Client: The target is a transaldolase family protein from Vagococcus, and the binder is a nanobody against a mostly helical patch of its surface.

Target sequence: MASIKQSHPETSLLATAIYSAEQMYLAALAGCQYIAPYVNRMQVAGIDPYEEIHLARTFIDQKDLTAQIMGASFKNTRQIKKSYQAGAHVTTVAPDVLKQMSTQTIVEQAIAQFEKDSRSLS

Starting nanobody: QVQLQESGGGLVQAGGSLRLSCAASGSIESIYITDWDRQAPGKQRELVATIFYSGSTVYADSVKGRFTISRDNAKNTVYLQMNSLKPEDTAVYYCNAVFRESRGKYKLYWGQGTQVTVSS

Structure prediction before any mutation:
């Protein structure tokens, strides 16, 4: 049973392991600041991540929600490009990107270096 | 080309019930998410209930247990059953829905809104 809570204005939540627009919309409604669709893992599971991102971005923009879609789980730069084209705001990207923009954990840093994927830095 | 038409609003006494309908017409391939929002005078618009393509539903805490969102796919209509109405439920209720117009092309449409007034 899910409920919508509008009482988390100061919460800096990261929603990870997202596989659908439904999950992204629910996370945005819950006040998550960052929502991380797992792009390559979605594709492996037979889900079109770019349609899901576009659908979620449409809701976020039209409902004036503040959540940002942060693409994650990339195998190659083409997936990063298509994620931005679909409406992702930022990405966790490969080591050849110089700066890190998002909140990071030791786990996220280790994964980014290990995978050698492009990184989104601003 | 897609049109949303709300109906079922009106004046009702506290404790009463109303059923809102949001009928979609036009060239429709798929409806992905339908929301009911409401806006009371001097307040910001707030989400009341959501129904997803999957059939999953979500409710605002203030209406949980009293309101039920449902869908009739054959009629392209989404309903909001509102029971145990309170004066605080007084607002203009808007339906809005995301439709797939073609591959990779989604658009959100809003209805005109229907007034619900709950007298004490």
């Amino acid at each position: 049973m899910a409920s919508i809570k509008q009482s988390h204005p100061e919460t800096s939540l990261l929603a990870t392991a997202i596989y659908s627009a439904e999950q992204m919309y629910l996370a945005a409604l819950a006040g998550c600041q960052y929502i991380a669709p797992y792009v390559n893992r979605m594709q492996v599971a037979g889900i079109d991540p770019y349609e899901e991102i576009h659908l979620a971005r449409t809701f976020i923009d039209q409902k004036d929600l503040t959540a940002q879609i942060m693409g994650a789980s990339f195998k190659n730069t083409r997936q990063i490009k298509k994620s931005y084209q679909a409406g992702a705001h930022v990405t966790t990207v490969a080591p050849d990107v110089l700066k890190q923009m998002s909140t990071q954990t030791i786990v996220e840093q280790a994964i980014a270096q290990f995978e050698k994927d492009s990184r989104s830095l601003s | 080309q897609v049109q949303l038409q709300e109906s079922g609003g009106g004046l009702v006494q506290a404790g009463g019930s109303l059923r809102l309908s949001c009928a979609a017409s036009g060239s429709i391939e798929s409806i992905y998410i339908t929301d009911w929002d409401r806006q009371a005078p001097g307040k910001q618009r707030e989400l009341v209930a959501t129904i997803f393509y999957s059939g999953s539903t979500v409710y605002a805490d203030s209406v949980k247990g009293r309101f039920t969102i449902s869908r009739d796919n054959a009629k392209n209509t989404v309903y909001l059953q509102m029971n145990s109405l309170k004066p605080e439920d007084t607002a203009v209720y808007y339906c809005n829905a995301v439709f797939r117009e073609s591959r990779g092309k989604y658009k959100l449409y809003w209805g005109q809104g229907t007034q619900v007034t709950v007298s004490s």

How do they meet?

Consultant: All structures and binding effects here are computed, with none tested by experiment. Numbering is sequential along each chain, not by an antibody scheme. Nanobody I33, F52 and V98 lie against a hydrophobic surface formed by target Y25, L26, L55 and F59. Beside it, nanobody D35 and D37 form salt bridges with target K63.

Client: Is the combination of D35G, T50G and N96R harmful or helpful?

Consultant: Harmful, by prediction, so the starting nanobody remains the working design. In CDR1, D35 hydrogen-bonds to target Y25 as well as pairing with K63. N96 in CDR3 also bonds to that lysine, while T50 in CDR2 only grazes target Y25. The mutant cannot be placed reliably. Removing an acid and adding an arginine near a lysine plausibly spoils the charge match, but no single mutation can be blamed.

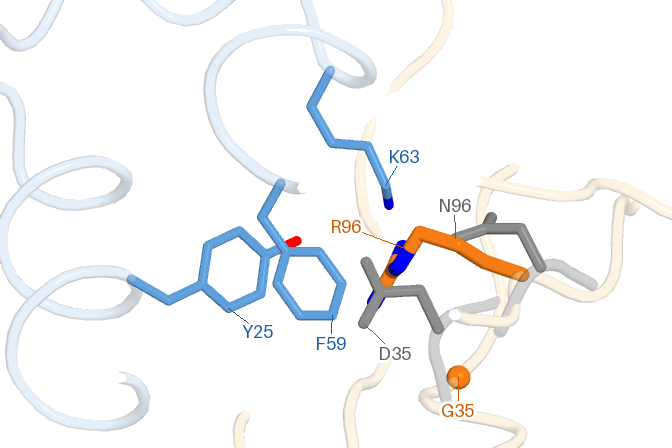
D35G and N96R are overlaid on the earlier pose near target Y25, F59 and K63, with old side chains gray, new ones orange and target residues blue. Dashes in these pictures mark polar contacts in a single prediction; the text counts only contacts that most of the models share.

Client: Describe how the mutant with V58S, Y59N and L108T binds compared with the working design.

Consultant: It is predicted to bind more weakly and is dropped. V58 in CDR2 rests on target L26, and L108 in CDR3 on target Q62; nanobody Y59 has no consistent partner. The smaller, polar replacements may sacrifice packing, though the mutant has no dependable pose to confirm that.

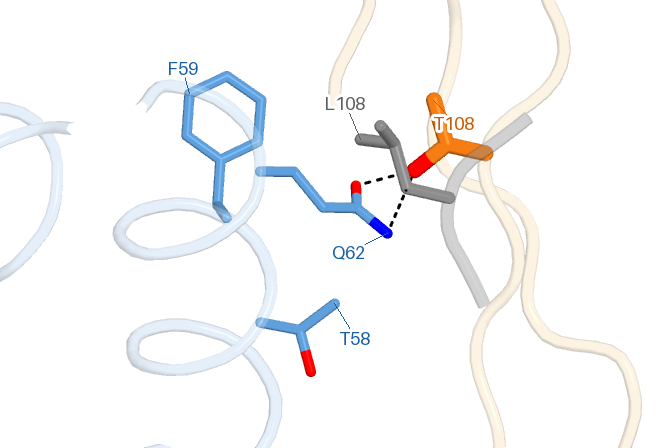
L108T is shown with target T58, F59 and Q62.

Client: Does I33F compromise binding relative to the working design?

Consultant: No, it roughly matches it in the predictions, and I33 stays. Either side chain at this CDR1 position lies against target Y25 and F59, so the ring finds no new partner. Elsewhere, nanobody R100 loses its salt bridge to target E51.

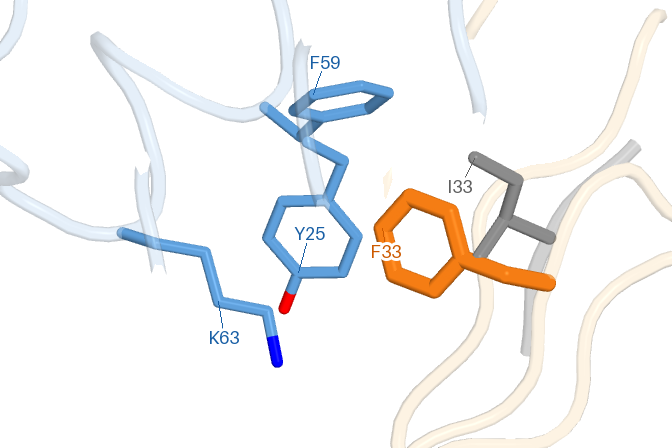
I33F is shown with target Y25, F59 and K63.

Client: Is T50P harmful or helpful?

Consultant: Neither, as modelled, so it is not kept. Proline in CDR2 brushes target Y25 as lightly as threonine does. Nanobody L108 gains contact with target K63, with no evident benefit.

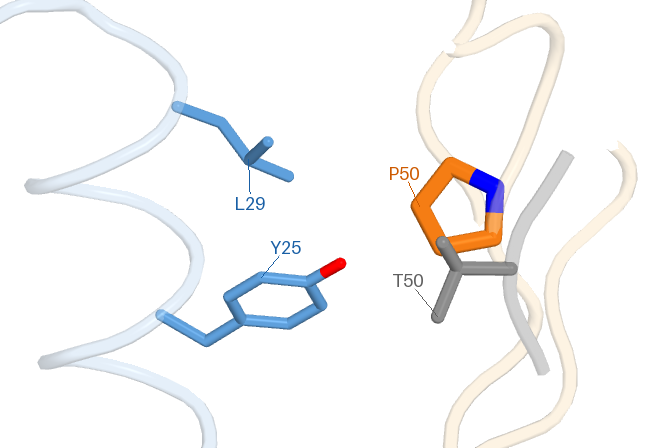
T50P appears beside target Y25 and L29.

Client: How does the G104L mutant bind compared with the working design?

Consultant: It is predicted to bind more tightly and becomes the working design. The CDR3 glycine offers only a backbone hydrogen bond to target H54. Leucine keeps that, adds a backbone bond to target E51, and packs against Y50 and E51. Neighboring nanobody R103 gains salt bridges to target D48 and E51. The added side chain probably helps seat the loop against the helix.

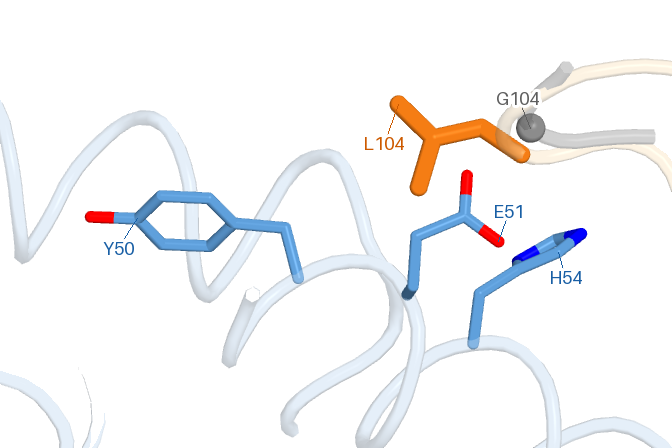
G104L is shown with target Y50, E51 and H54.

Client: Does Y106H compromise binding?

Consultant: No, it is a predicted improvement, carried forward with G104L. The CDR3 tyrosine hydrogen-bonds to target E51 and lies against E51, H54 and L55. Histidine preserves these contacts, adding a hydrogen bond to H54 and packing against T58. Its compact ring, able to donate and accept hydrogen bonds, seems to suit this partly polar surface. Nanobody R100 now touches target E51, while R103 loses its bridge to that glutamate.

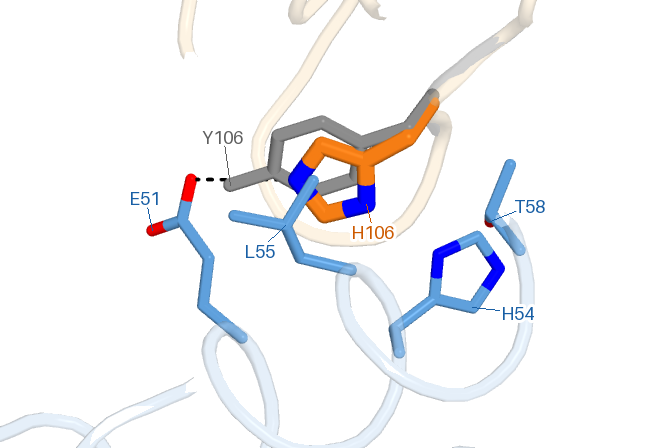
Y106H appears among target E51, H54, L55 and T58.

Client: Is R103P harmful or helpful?

Consultant: Harmful, the predictions suggest, so R103 stays. This CDR3 arginine forms a salt bridge with target D48 and leans on E51. Proline loses the bridge and hardly reaches E51. The missing charge is a likely cause, although proline may also constrain the loop unfavorably.

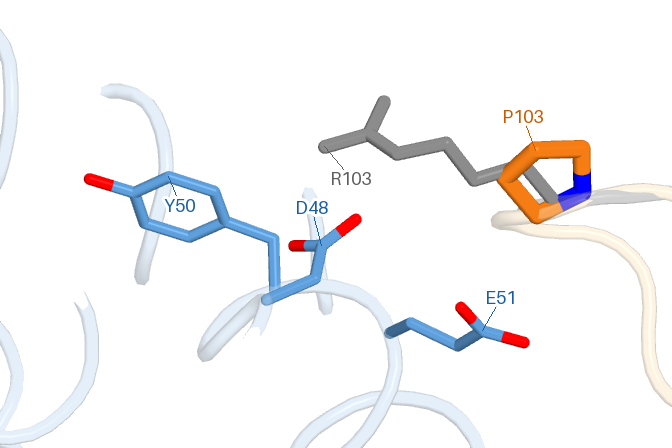
R103P is shown with target D48, Y50 and E51.

Client: Describe how the Y32F mutant compares with the working design.

Consultant: It is expected to bind about equally well and is not adopted. In the working design, Y32 in CDR1 hydrogen-bonds to target E51 and rests on L55. Phenylalanine retains only the packing, which suggests the hydroxyl contributes little overall.

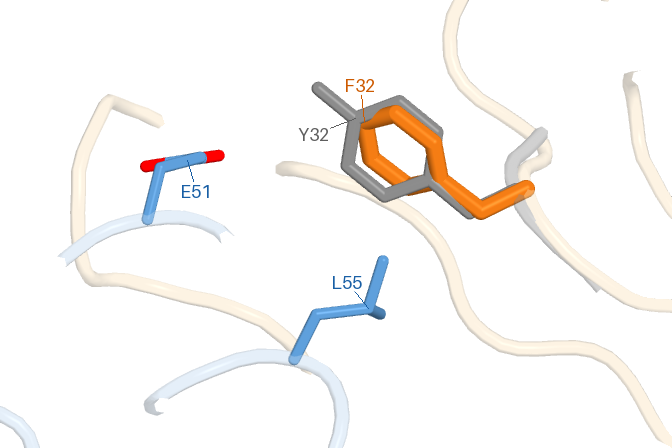
Y32F appears beside target E51 and L55.

Client: Does V98L compromise binding?

Consultant: No, computed binding is about level, and the working design is unchanged. Valine in CDR3 contacts target L55 and F59, and the longer leucine reaches T58 too. However, nanobody D35 stops packing against target Y25, and nanobody R100 against target E51, perhaps offsetting the gain.

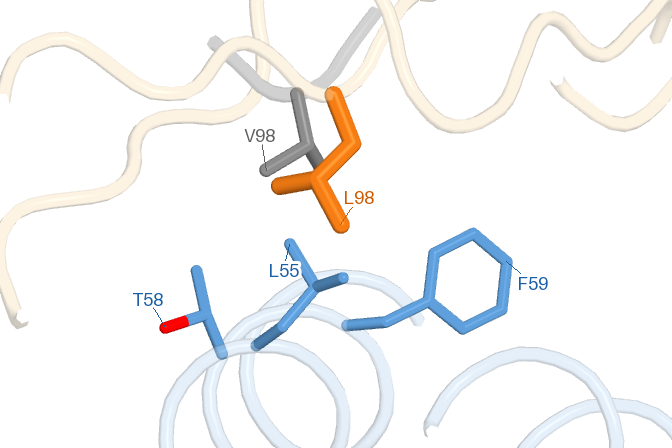
V98L is shown with target L55, T58 and F59.

Client: Is S56L harmful or helpful?

Consultant: Neither, by prediction, so S56 stays. The CDR2 serine's hydrogen bond to target E22 gives way to a glancing leucine contact with target L26, and nanobody V58 loses its hold on L26. These losses appear tolerable here.

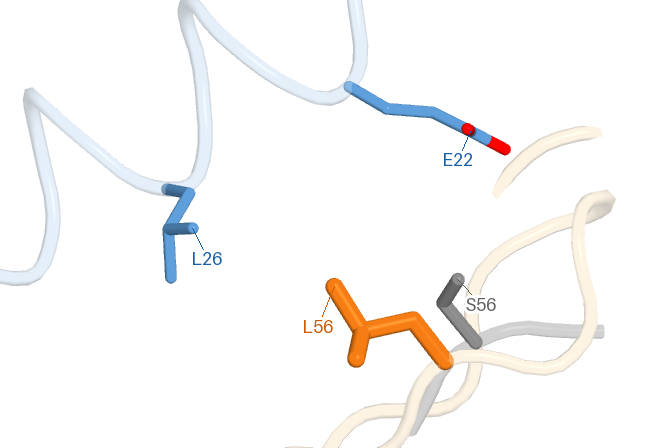
S56L appears beside target E22 and L26.

Client: How does the mutant with F52Y, V58Y and V98K bind compared with the working design?

Consultant: It is predicted to bind far more weakly and is discarded. In CDR2, F52 covers target E22, Y25 and L26, and V58 meets L26. Nanobody V98 sits against target L55 and F59. No trustworthy arrangement emerges for the mutant. Burying lysine on a hydrophobic surface could be costly, and the tyrosines might crowd the interface, but their effects cannot be separated.

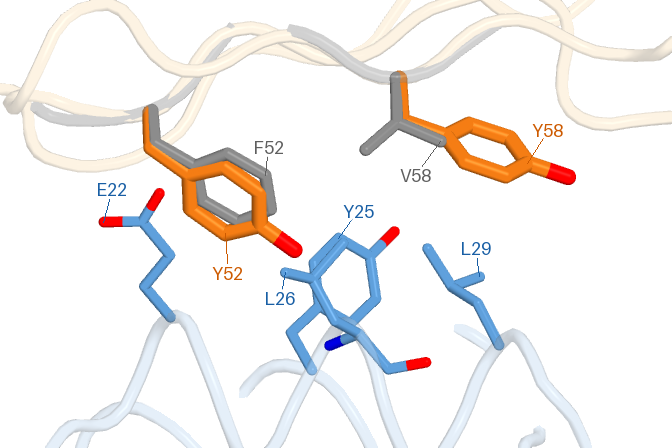
F52Y and V58Y are overlaid on the earlier pose near target E22, Y25, L26 and L29.

Client: Does T50L compromise binding?

Consultant: Yes, in the predictions it does, so T50 stays. Like threonine, leucine only skims target Y25, and it also brushes L29. Meanwhile, nanobody D35 loses its hydrogen bond and packing with Y25, and nanobody V58 comes off target L26. Since the compact proline is tolerated here, leucine's bulk may be disturbing its neighbors.

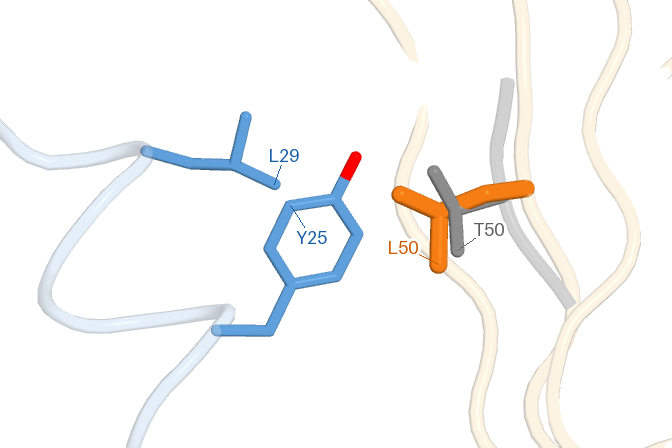
T50L is shown with target Y25 and L29.

Client: Is the combination of D35L, V58E and V98F harmful or helpful?

Consultant: Neither, as computed, and it is not carried forward. Nanobody L35 trades the aspartate's polar bonds to target Y25 and K63 for packing against L29 and K63. Nanobody E58 still meets target L26, while F98 keeps target F59 and exchanges L55 for Y25 and T58.

The pose also shifts. Nanobody Y32 reaches target Y25, and the backbones of nanobody Y53 and S54 bond to target E22. In return, CDR3 loses the R103 bridge to target D48 and some packing against Y50 and E51. Gains and losses seem to balance.

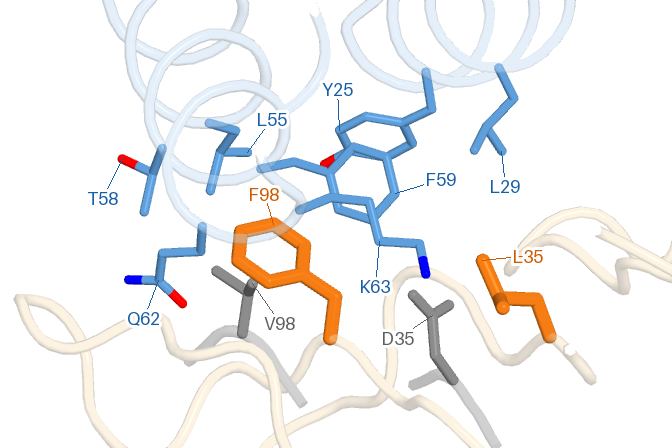
V98F and D35L appear among target Y25, L29, L55, T58, F59, Q62 and K63.

Client: Describe how I33F affects binding now that the working design carries G104L and Y106H.

Consultant: This mutant is predicted to bind more tightly and becomes the working design. Phenylalanine again contacts target Y25 and F59, just as isoleucine does. Framework R45 gains a salt bridge to target D64, while nanobody R100 loses contact with target E51. An aromatic ring may suit those aromatic partners, but the contacts at position 33 do not explain why it helps only in this background.

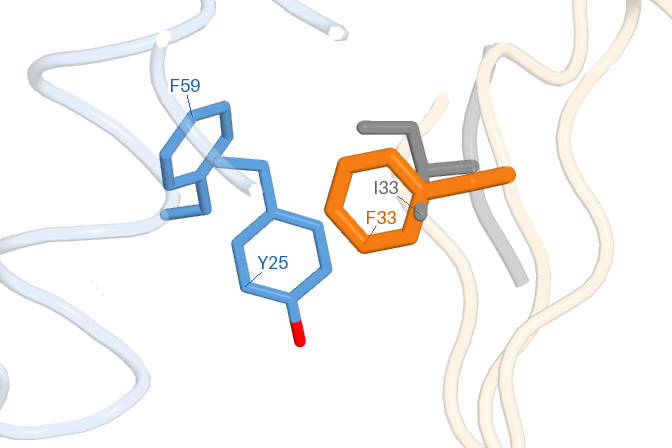
I33F is shown with target Y25 and F59.

Client: Does L108V compromise binding?

Consultant: Yes, predicted binding is far worse, so the mutant is set aside. L108 in CDR3 lies against target Q62 and K63, with a backbone hydrogen bond to Q62. Valine retains only the Q62 packing. Nanobody D35 also stops packing against target Y25, and nanobody H106 against target E51. New contacts from nanobody T50, R100 and W110 apparently fail to compensate. The shorter side chain may change how the loop sits in this background.

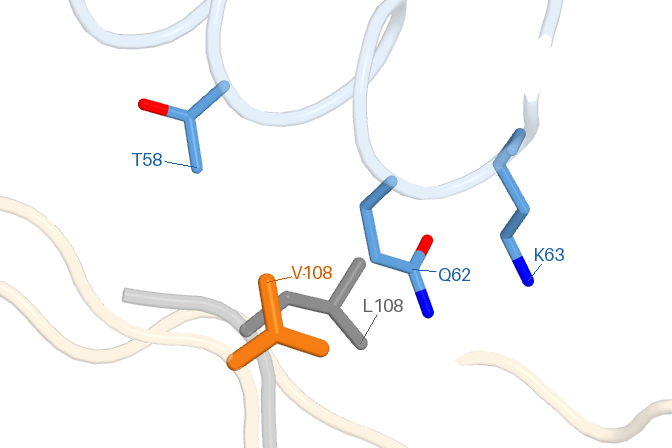
L108V appears beside target T58, Q62 and K63.

Client: Is the combination of Y32F, V98L and L108V harmful or helpful?

Consultant: Helpful, by prediction, and all three are kept. Where nanobody Y32 touches only target L55, F32 also reaches A21, E22 and F59. Nanobody V98 likewise meets only L55 in the working design, whereas L98 adds target T58 and F59. V108 now preserves the leucine's contacts, backbone bond included. Framework R45 and W110 gain contacts with target K63, and nanobody R100 with target L55, though H106 loses its packing against target E51.

Separately, Y32F and V98L are neutral before I33F is added, and L108V is strongly unfavorable. The side chains therefore seem to fit cooperatively, and none earns the credit alone.

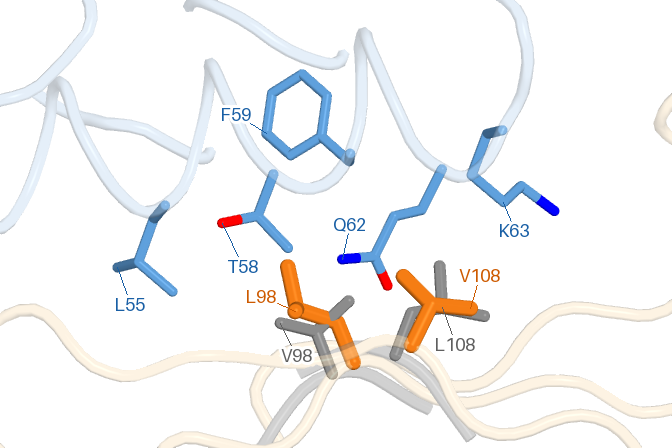
L108V and V98L are shown with target L55, T58, F59, Q62 and K63.

Client: Which design is best overall?

Consultant: The one carrying Y32F, I33F, V98L, G104L, Y106H and L108V. It is predicted to bind far better than the start, with a confidently modelled interface.

Its sequence: QVQLQESGGGLVQAGGSLRLSCAASGSIESIFFTDWDRQAPGKQRELVATIFYSGSTVYADSVKGRFTISRDNAKNTVYLQMNSLKPEDTAVYYCNALFRESRLKHKVYWGQGTQVTVSS

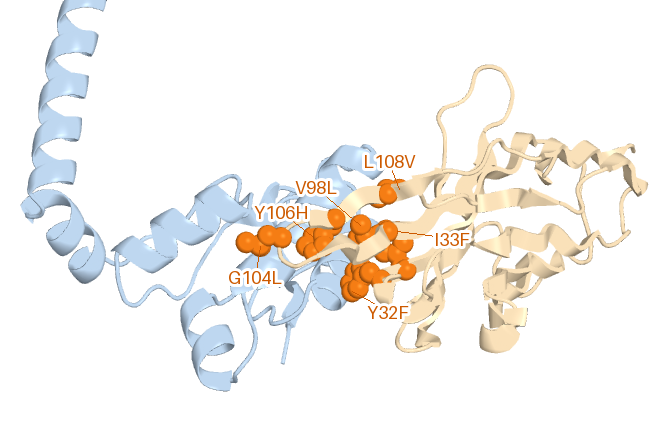
The whole final complex shows the target in pale blue and the nanobody in pale orange, with side chains that differ from the start as orange spheres.

Client: What does this target want from a binder?

Consultant: The predictions favor a hydrophobic center, with nanobody F32, F33, F52 and L98 covering target Y25, L26, L55 and F59. Along the target helix bearing Y50, E51 and H54, they favor leucine at nanobody position 104 and a compact, hydrogen-bonding histidine at 106, each supported by a single mutation.

Around the edge, they favor complementary charges: nanobody R103 against target D48, nanobody D35 and D37 against target K63, and nanobody R45 against target D64. Of these, only R103 is probed alone, and D35 is replaceable in one combination that shifts the pose.

They argue against proline at nanobody position 103, leucine at 50, and valine at 108 without its companion mutations. Less certainly, since the evidence comes from combinations, they disfavor positive charge at 96 or 98 and small polar residues at 58 and 108. They also favor reassessing a packing mutation once the rest of the binder changes, because its effect can depend on that background.